# Reshaping a Three-Helix Binder for the GrlR Surface

The target is GrlR, a negative regulator of the type III secretion system, from Rhodobacterales; the chain used here may be one domain of it. The binder is a minibinder of 65 residues.

Target sequence: MSHTSNGTYTVRFRSSLGSVGAGVIELEDLTVKGGDSAFIFSGKFQEQGDTLVGKVSVRQHSGYGMSIFGPLSSFVLELKGQLVSGRGVFSGYVSGKPNLKVTVELQRANLVAAE

Starting binder sequence: SAKEFYGRLEANPALRPIARFNQRGKRRLERAAGESDEAYVRVREELVREHDALIERLQREARAR

The two are predicted to dock like this:
């Protein structure tokens, strides 16, 4: 699982408030690092059967601006989902604020030839 | 850190366009944040669409090799 899942993924996320976001992550041994123009992502996942469960810290680059949750600029997402054949769907919420929900879609970028 | 992440992307020629897109996007967002919350949100949404188009183009180019 871990080694076959290593790679660069595009990320799309949608909040329960209707906002959308997109970015890029690197997944290495279930450790996530990534970002987009506004935010930096960092986190870790663990396998629980066929499910990946983890926490991802999200912080703004400069401390200014609006997130997919409005003015909330630094937060931790608690995520659960599956990653199969380079595609993943995760759902979760902001730690401590379970009404702030998110869906995350991952897709392996295949930006380097898969050989 | 942000610098370490983008440094890794820039070190890989296939990923470098993404790193540069994000750096330009960061500057666009900073300018928009100085104008209004509405401007910031508008630019963020534009950047999501532009990001998708960039990724699709890069994936297409990788397959054409």
């Amino acid at each position: 699982m871990s080694h076959t899942s290593n790679g660069t993924y595009t990320v799309r996320f949608r909040s329960s408030l209707g906002s959308v976001g997109a970015g890029v992550i690197e997944l290495e041994d279930l450790t996530v690092k990534g970002g987009d123009s506004a935010f930096i992502f960092s986190g870790k996942f663990q396998e629980q059967g066929d499910t990946l469960v983890g926490k991802v810290s999200v912080r703004q680059h400069s401390g200014y601006g609006m997130s997919i949750f409005g003015p909330l600029s630094s937060f931790v997402l608690e995520l659960k989902g599956q990653l199969v054949s380079g595609r993943g769907v995760f759902s979760g919420y902001v730690s401590g604020k379970p009404n702030l929900k998110v869906t995350v879609e991952l897709q392996r970028a295949n930006l380097v030839a898969a050989e | 850190s942000a610098k370490e992440f983008y440094g890794r992307l820039e070190a890989n020629p296939a990923l470098r366009p993404i790193a540069r897109f994000n750096q330009r996007g960061k500057r666009r967002l900073e300018r928009a944040a100085g104008e209004s919350d509405e401007a910031y949100v508008r630019v963020r949404e534009e950047l999501v669409r532009e990001h998708d188009a960039l990724i699709e183009r890069l994936q297409r180019e990788a397959r054409a090799r």

All structures and outcomes described here were computed from predicted models of the interface; none was measured in a laboratory.

## The site

The binder's three helices lay across a surface of strands and loops. Helix 1 placed F5 beside the target's E26, K33 and G34, and Y6 beside its H61 and D36. Helix 2 ran from L15, against the target's L111, through I18, against V24, to N22, K26 and L29 near the loop at D36, S37 and A38 and the neighboring H61. Helix 3 covered the most ground. Its D37, Y40, V41 and R44 met the target's loop around G65, M66 and S67, its V48 and H51 crossed the glycine-rich strand at G21, A22 and G23, its D52 formed a salt bridge with R12, and its I55, L58, Q59 and A62 reached T10, A109 and L111.

The site is therefore mixed: greasy patches, exposed backbone and a few charges. The starting binder was the first reference, and each design below was compared with the reference of its moment.

## L15H

L15, on helix 2, set a purely hydrophobic side chain against the target's L111. The mutation L15H put a more polar, ring-shaped side chain there.

Predicted affinity was far lower, and the reference stayed as it was. The model no longer settled on a reliable placement, so there were no new contacts to read. Histidine probably suited a leucine neighbor less well because it is more polar.

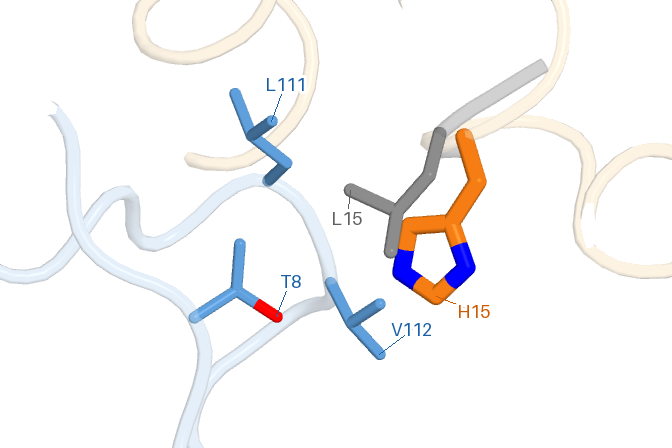
L15H laid onto the earlier design's pose, with the old side chain in gray, the new one in orange and the target's T8, L111 and V112 in blue. The close-ups each come from a single predicted structure, whose polar contacts are dashed; the discussion ignores those that don't recur across predictions.

## V48A

V48 sat midway along helix 3, against the target's G21 and A22. The mutation V48A kept the side chain nonpolar but made it smaller.

The change left predicted affinity about where it was, and the reference was kept. A48 lay against the target's V20 and G21. A small nonpolar group was apparently enough for this shallow stretch of strand.

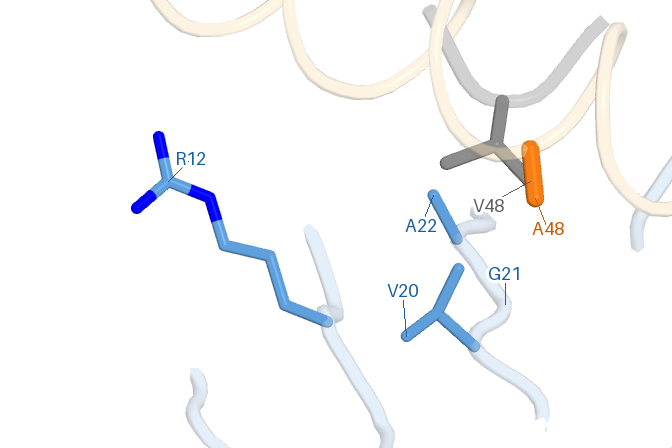
V48A beside the target's R12, V20, G21 and A22.

## L15Q and V41F

This design changed two helices at once. L15Q replaced the leucine facing the target's L111 with an uncharged polar side chain. V41F enlarged a hydrophobic residue on helix 3 that touched the target's M66.

The pair was a much poorer predicted binder, and the reference did not change. The binder could not be placed dependably, so neither new side chain had contacts to interpret. Polarity at position 15 may have contributed, but the two mutations were made together and the loss cannot be divided between them.

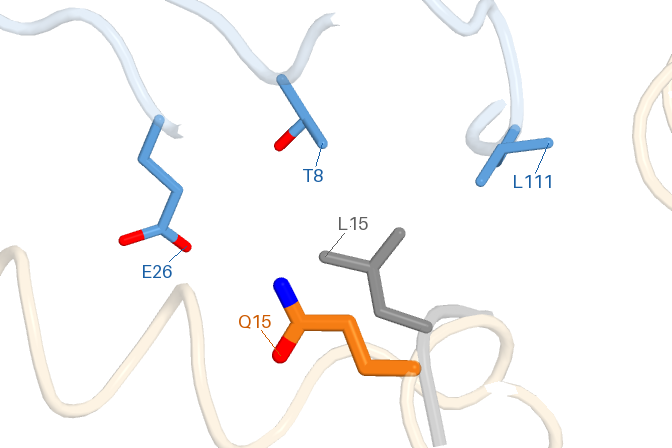
L15Q laid onto the earlier design's pose, near the target's T8, E26 and L111.

## L29I

L29, toward the end of helix 2, touched the target's S37 and A38. The mutation L29I exchanged it for an isomer: the same atoms, branched differently.

Predicted affinity held steady, and the reference remained in place. I29 kept both contacts and added the target's Y64. Elsewhere, the binder's R44 gained a hydrogen bond to the backbone of V20, while Y40 lost its contact with G65. The likely reason for so little change is that size and hydrophobicity were preserved.

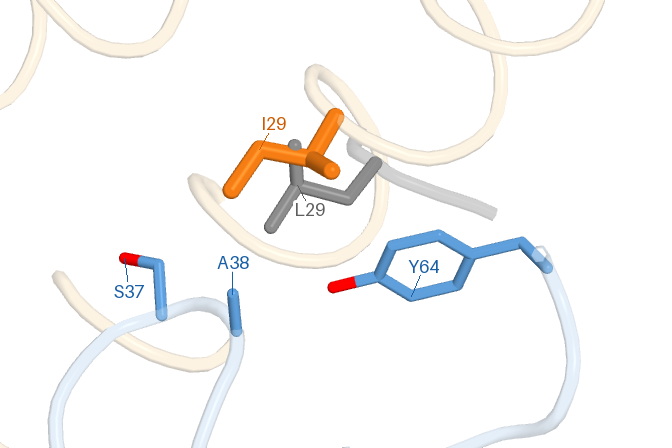
L29I beside the target's S37, A38 and Y64.

## Y6F

Y6, on helix 1, did two jobs: it hydrogen-bonded to the backbone of the target's D36 and rested against H61. The mutation Y6F kept the aromatic ring and removed only the hydroxyl group.

This design was expected to be a far weaker binder, and the reference stood. No trustworthy arrangement of the complex emerged. Phenylalanine cannot make the side-chain hydrogen bond that tyrosine made to D36, which is the probable cause.

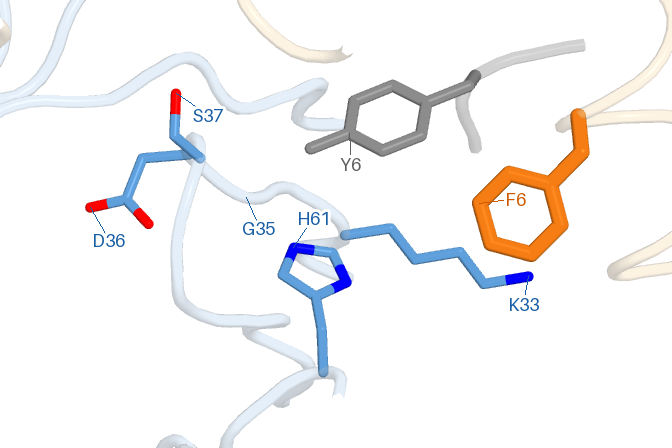
Y6F laid onto the earlier design's pose, with the target's K33, G35, D36, S37 and H61.

## Y6R

The same tyrosine was then exchanged for a long, positively charged side chain. Y6R could still offer hydrogen bonds, and the target's D36 is acidic, but the aromatic ring beside H61 was gone.

A large predicted loss followed, and the reference was unchanged. Again the model gave no dependable placement. Hydrogen-bonding ability alone did not replace tyrosine, perhaps because this position also needs the ring.

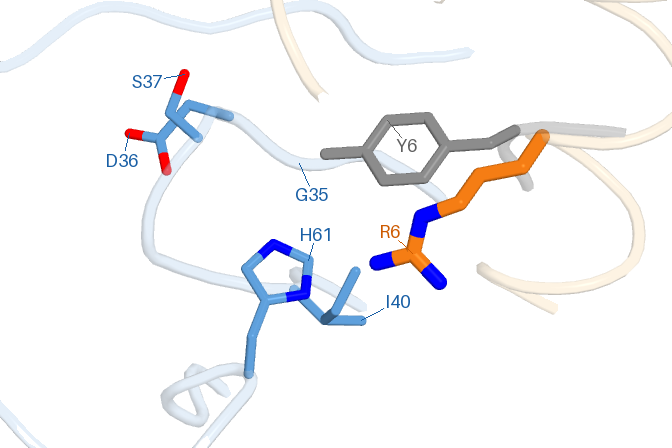
Y6R laid onto the earlier design's pose, with the target's G35, D36, S37, I40 and H61.

## V48Q

Position 48 on helix 3 was revisited, with V48 still lying over the target's G21 and A22. V48Q introduced a longer, polar side chain.

It was predicted to bind far less well, so the reference remained. The placement became unreliable, and no contacts could be assigned to Q48. Since the small nonpolar alanine had been tolerated here, the likely trouble was glutamine's polarity, its length or both.

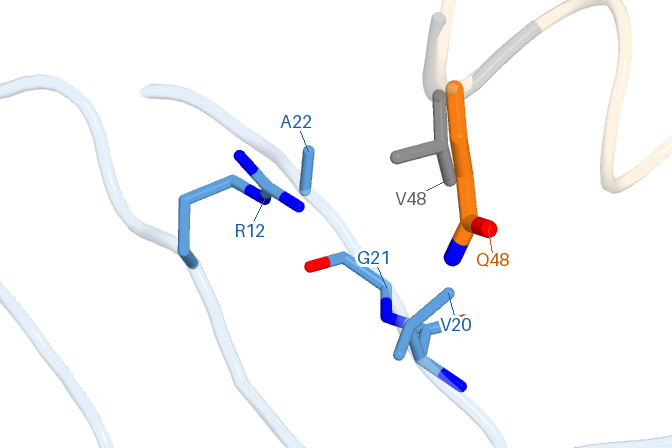
V48Q laid onto the earlier design's pose, near the target's R12, V20, G21 and A22.

## D37W

D37, near the start of helix 3, lay beside the target's M66. The mutation D37W traded a small acidic side chain for the largest aromatic one.

Predicted affinity barely moved, and the reference was retained. W37 touched the target's I68 instead of M66. Y40 turned from G65 to Y64, and R44 gained a hydrogen bond to the backbone of V20. The new hydrophobic contact probably did little more than make up for the one it replaced.

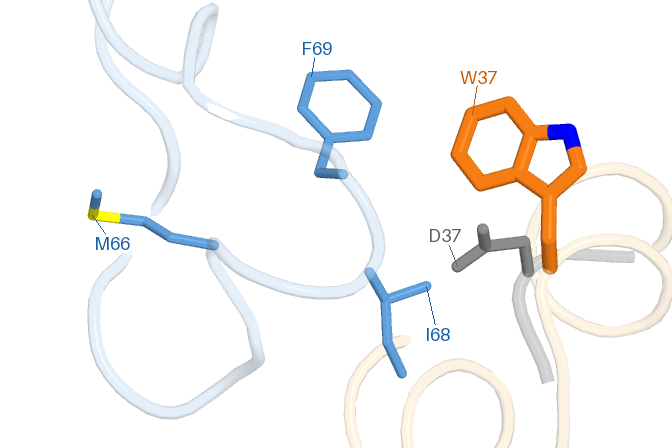
D37W beside the target's M66, I68 and F69.

## R65M

R65 is the binder's last residue, in a loose tail with no lasting contact to the target. The mutation R65M removed its charge and left a flexible hydrophobic side chain.

The design came out level with the reference, which was kept. M65 only grazed the target's V112. A residue with so little contact before and after would be expected to matter little.

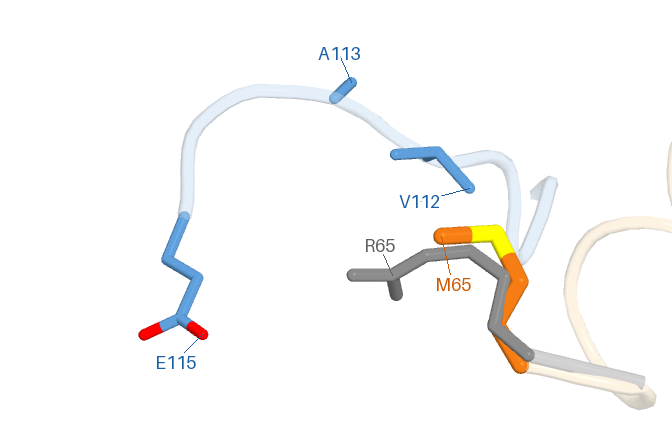
R65M near the target's V112, A113 and E115.

## Q59R

Q59, late on helix 3, hydrogen-bonded to the backbone of the target's A109 and touched A109 and L111. The mutation Q59R substituted a longer side chain with a positive charge and more hydrogen-bonding groups.

Predicted affinity rose, and this design became the new reference. R59 hydrogen-bonded to the backbone of both R108 and A109 and stayed against A109, though the contact with L111 was gone. The extra reach and hydrogen bonding of arginine plausibly explain the gain.

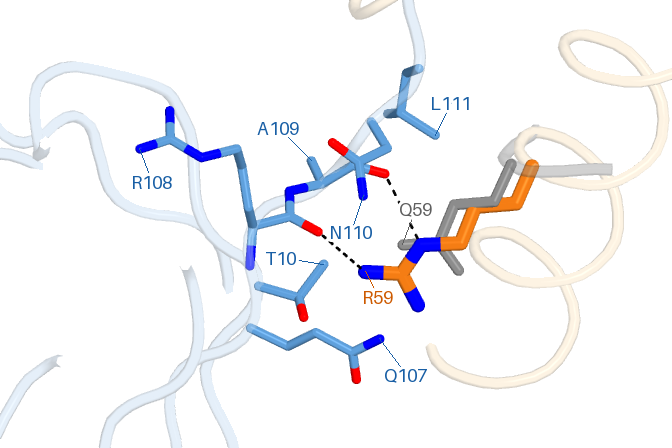
Q59R with the target's T10, Q107, R108, A109, N110 and L111.

## H51F and D52E

Two neighbors on helix 3 changed together. H51 lay against the target's A22 and G23, and D52 held a salt bridge with R12. H51F brought in a fully hydrophobic ring; D52E kept the negative charge on a side chain one carbon longer.

The pair was a better predicted binder and replaced the reference. F51 stayed on A22 and G23, and E52 kept the salt bridge with R12. Further away, F5 reached the target's V24, K26 reached S62, and Y40 hydrogen-bonded to the backbone of M66, while L29 lost A38 and V41 lost M66. A more hydrophobic ring against A22 may have helped, but the two mutations were never separated.

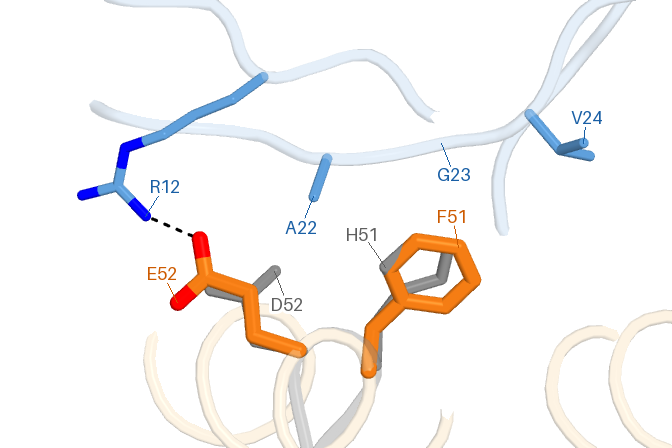
H51F and D52E beside the target's R12, A22, G23 and V24.

## G25Y and I55F

G25, on helix 2, made only slight contact with the target's S37, and I55, on helix 3, sat on T10. G25Y added a large aromatic side chain where there had been none. I55F replaced a branched hydrophobic residue with a bulkier ring.

Together they brought a large predicted loss, and the reference held. The complex had no dependable placement, leaving no contacts for Y25 or F55. Both mutations added bulk, which may not have fitted, but which one did the harm is unknown.

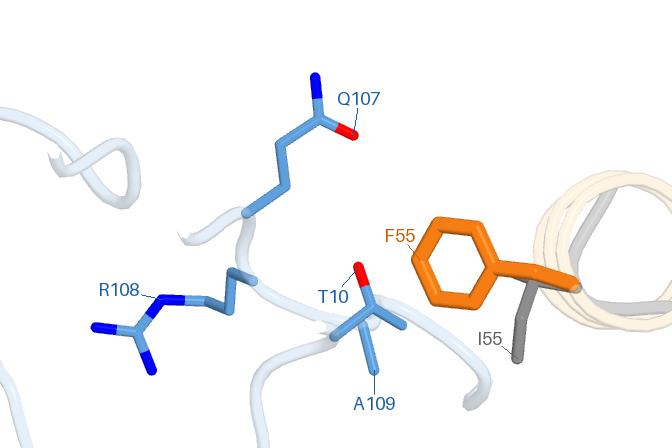
I55F laid onto the earlier design's pose, near the target's T10, Q107, R108 and A109.

## I18A and E30F

Both mutations were on helix 2. I18 filled space against the target's V24, and I18A cut it down to a methyl group. E30 lightly brushed S62 and G63, and E30F exchanged its charge for an aromatic ring.

This design was expected to be a much weaker binder, and the reference was not replaced. Its placement was too uncertain to yield contacts. Losing hydrophobic surface opposite V24 is a reasonable suspect, though E30F could equally have been responsible.

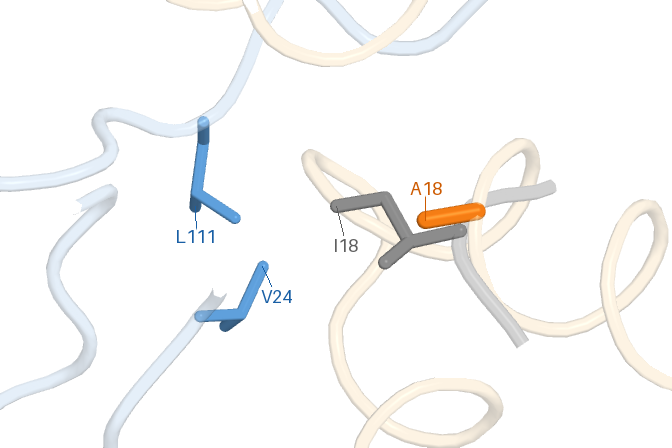
I18A beside the target's V24 and L111.

## N22L

N22, on helix 2, lay against the target's D36 and S37 and hydrogen-bonded to S37. The mutation N22L swapped its polar amide for a hydrophobic side chain of similar size.

Predicted affinity increased, and this design became the reference. L22 still touched D36, and its backbone, rather than its side chain, hydrogen-bonded to S37. Helix 1 shifted its contacts: F5 gained G35 but gave up E26 and K33, Y6 touched H61, and L9 touched V24. The gain may reflect this added hydrophobic contact nearby, since L22 itself gained no new target neighbor.

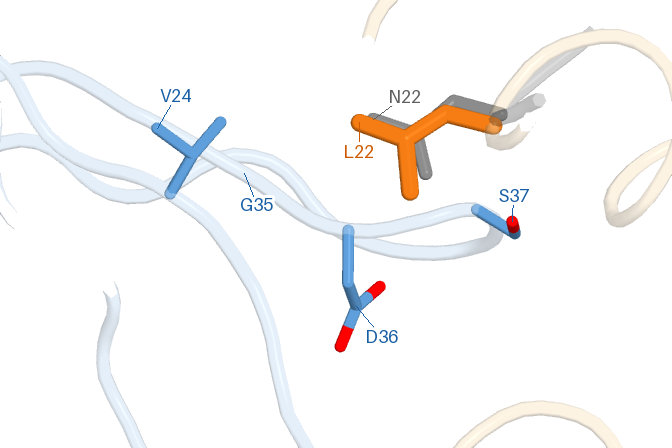
N22L with the target's V24, G35, D36 and S37.

## D37N and R44Q

D37 touched the target's M66. R44 was busier: it hydrogen-bonded to S19 and to the backbone of M66 and S67, and lay against I68. D37N removed a negative charge, and R44Q replaced a long, positive side chain with a shorter neutral one.

The pair was predicted to bind about as well as the reference, which stayed in place. N37 made only passing contact with F69, and Q44 kept just the hydrogen bond to S19. K26 lost S37 and S62, and A33 lost Y64. The contacts do not explain why so many losses cost so little.

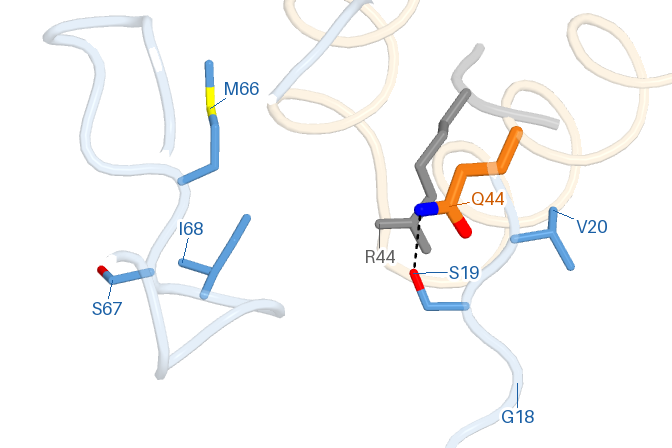
R44Q beside the target's G18, S19, V20, M66, S67 and I68.

## R44Q and A53E

R44Q was tried again, this time with A53E. R44 had the same contacts as before, while A53, on helix 3, had no steady contact with the target. A53E gave that position a negative charge.

No real change in predicted affinity resulted, and the reference was kept. Q44 held its hydrogen bond to S19 and touched V20; E53 still found no steady partner. V48 gained R12, whereas L15 lost T8 and K26 lost S37. The retained hydrogen bond may partly explain the tolerance at position 44.

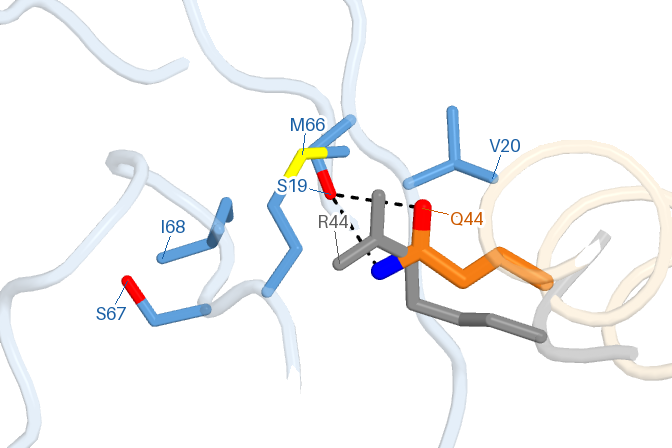
R44Q beside the target's S19, V20, M66, S67 and I68.

## D37N

Here D37N stood alone. It left the side chain nearly the same size beside the target's M66 but took away its negative charge.

Predicted affinity was essentially unchanged, so the reference remained. N37 kept its contact with M66 and added a hydrogen bond to Y64. The negative charge was apparently not needed here, and the new hydrogen bond brought no visible benefit.

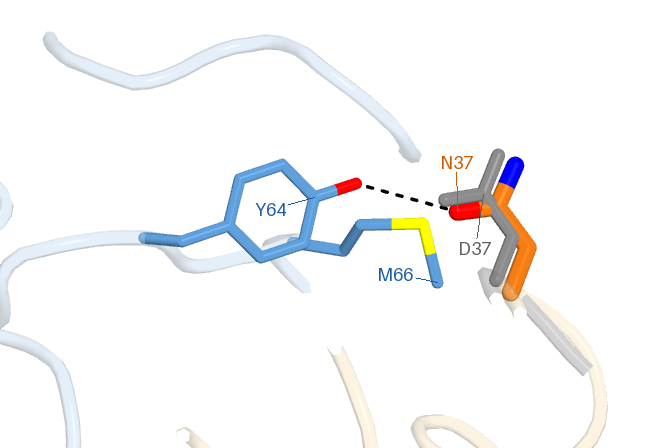
D37N beside the target's Y64 and M66.

## I55Q and R65I

I55 still sat on the target's T10, and R65, at the end of the chain, just reached A113. I55Q made the helix 3 position polar, and R65I made the tail hydrophobic.

The design was a poorer predicted binder, by a clear margin but not a drastic one, and the reference stayed. Q55 kept T10 and added a hydrogen bond to it, while I65 lay against V112. L15 gained L111, but R59 exchanged its hydrogen bond to the backbone of A109 for one to Q107. Lost hydrophobicity at position 55 may have outweighed the new hydrogen bond, though the paired change leaves this open.

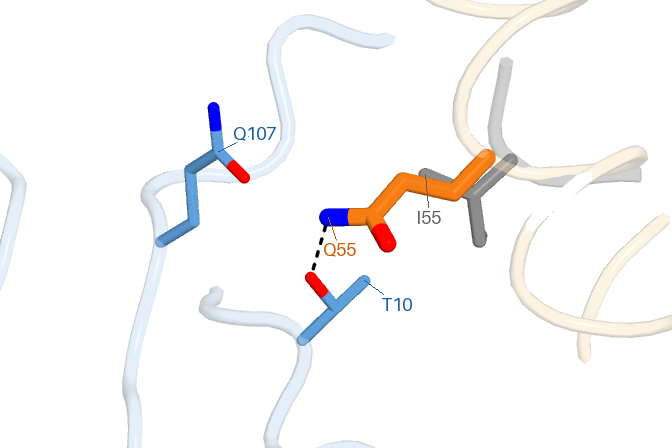
I55Q beside the target's T10 and Q107.

## The best design

The last reference, carrying Q59R, H51F, D52E and N22L, was the best design overall, with a large predicted gain over the starting binder and a confidently modelled interface.

Final binder sequence: SAKEFYGRLEANPALRPIARFLQRGKRRLERAAGESDEAYVRVREELVREFEALIERLRREARAR

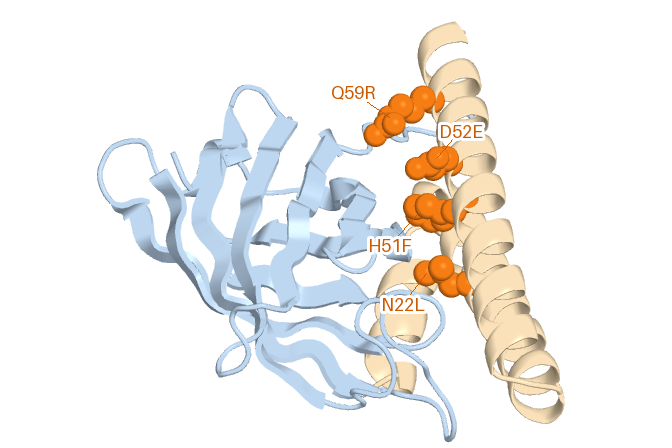
The whole final complex, with the target in pale blue, the binder in pale orange and the side chains that differ from the start as orange spheres.

## What this target wants from a binder

The predictions favor a binder that is hydrophobic along the middle of the site and places polar groups where they can reach the target's backbone or R12. On helix 2, position 15 should stay hydrophobic: histidine alone was costly, and glutamine was also part of a losing pair. I18, opposite V24, is best kept, although its only test was paired. At position 22, near D36 and S37, leucine was favored over asparagine.

On helix 1, Y6 is worth protecting. Neither the ring without its hydroxyl nor a charged chain without the ring was an adequate substitute in the starting binder. In the final model it touches H61 without the earlier hydrogen bond to D36, so the exact reason for its importance is unsettled.

On helix 3, position 48 calls for a small nonpolar side chain over the G21 strand, and glutamine should be avoided. Phenylalanine at 51 with glutamate at 52 was favored as a pair, the glutamate keeping the salt bridge with R12. Isoleucine at 55 looks preferable to phenylalanine or glutamine, with the caution that both came alongside other changes. Arginine at 59 suits the exposed backbone at R108 and A109.

Other places are more forgiving. Position 29 accepted isoleucine, position 37 accepted tryptophan or asparagine, and position 44 accepted glutamine in two paired designs. Methionine was also harmless at 65. These sites offer freedom for other needs, but the changes tried there brought no predicted gain in affinity.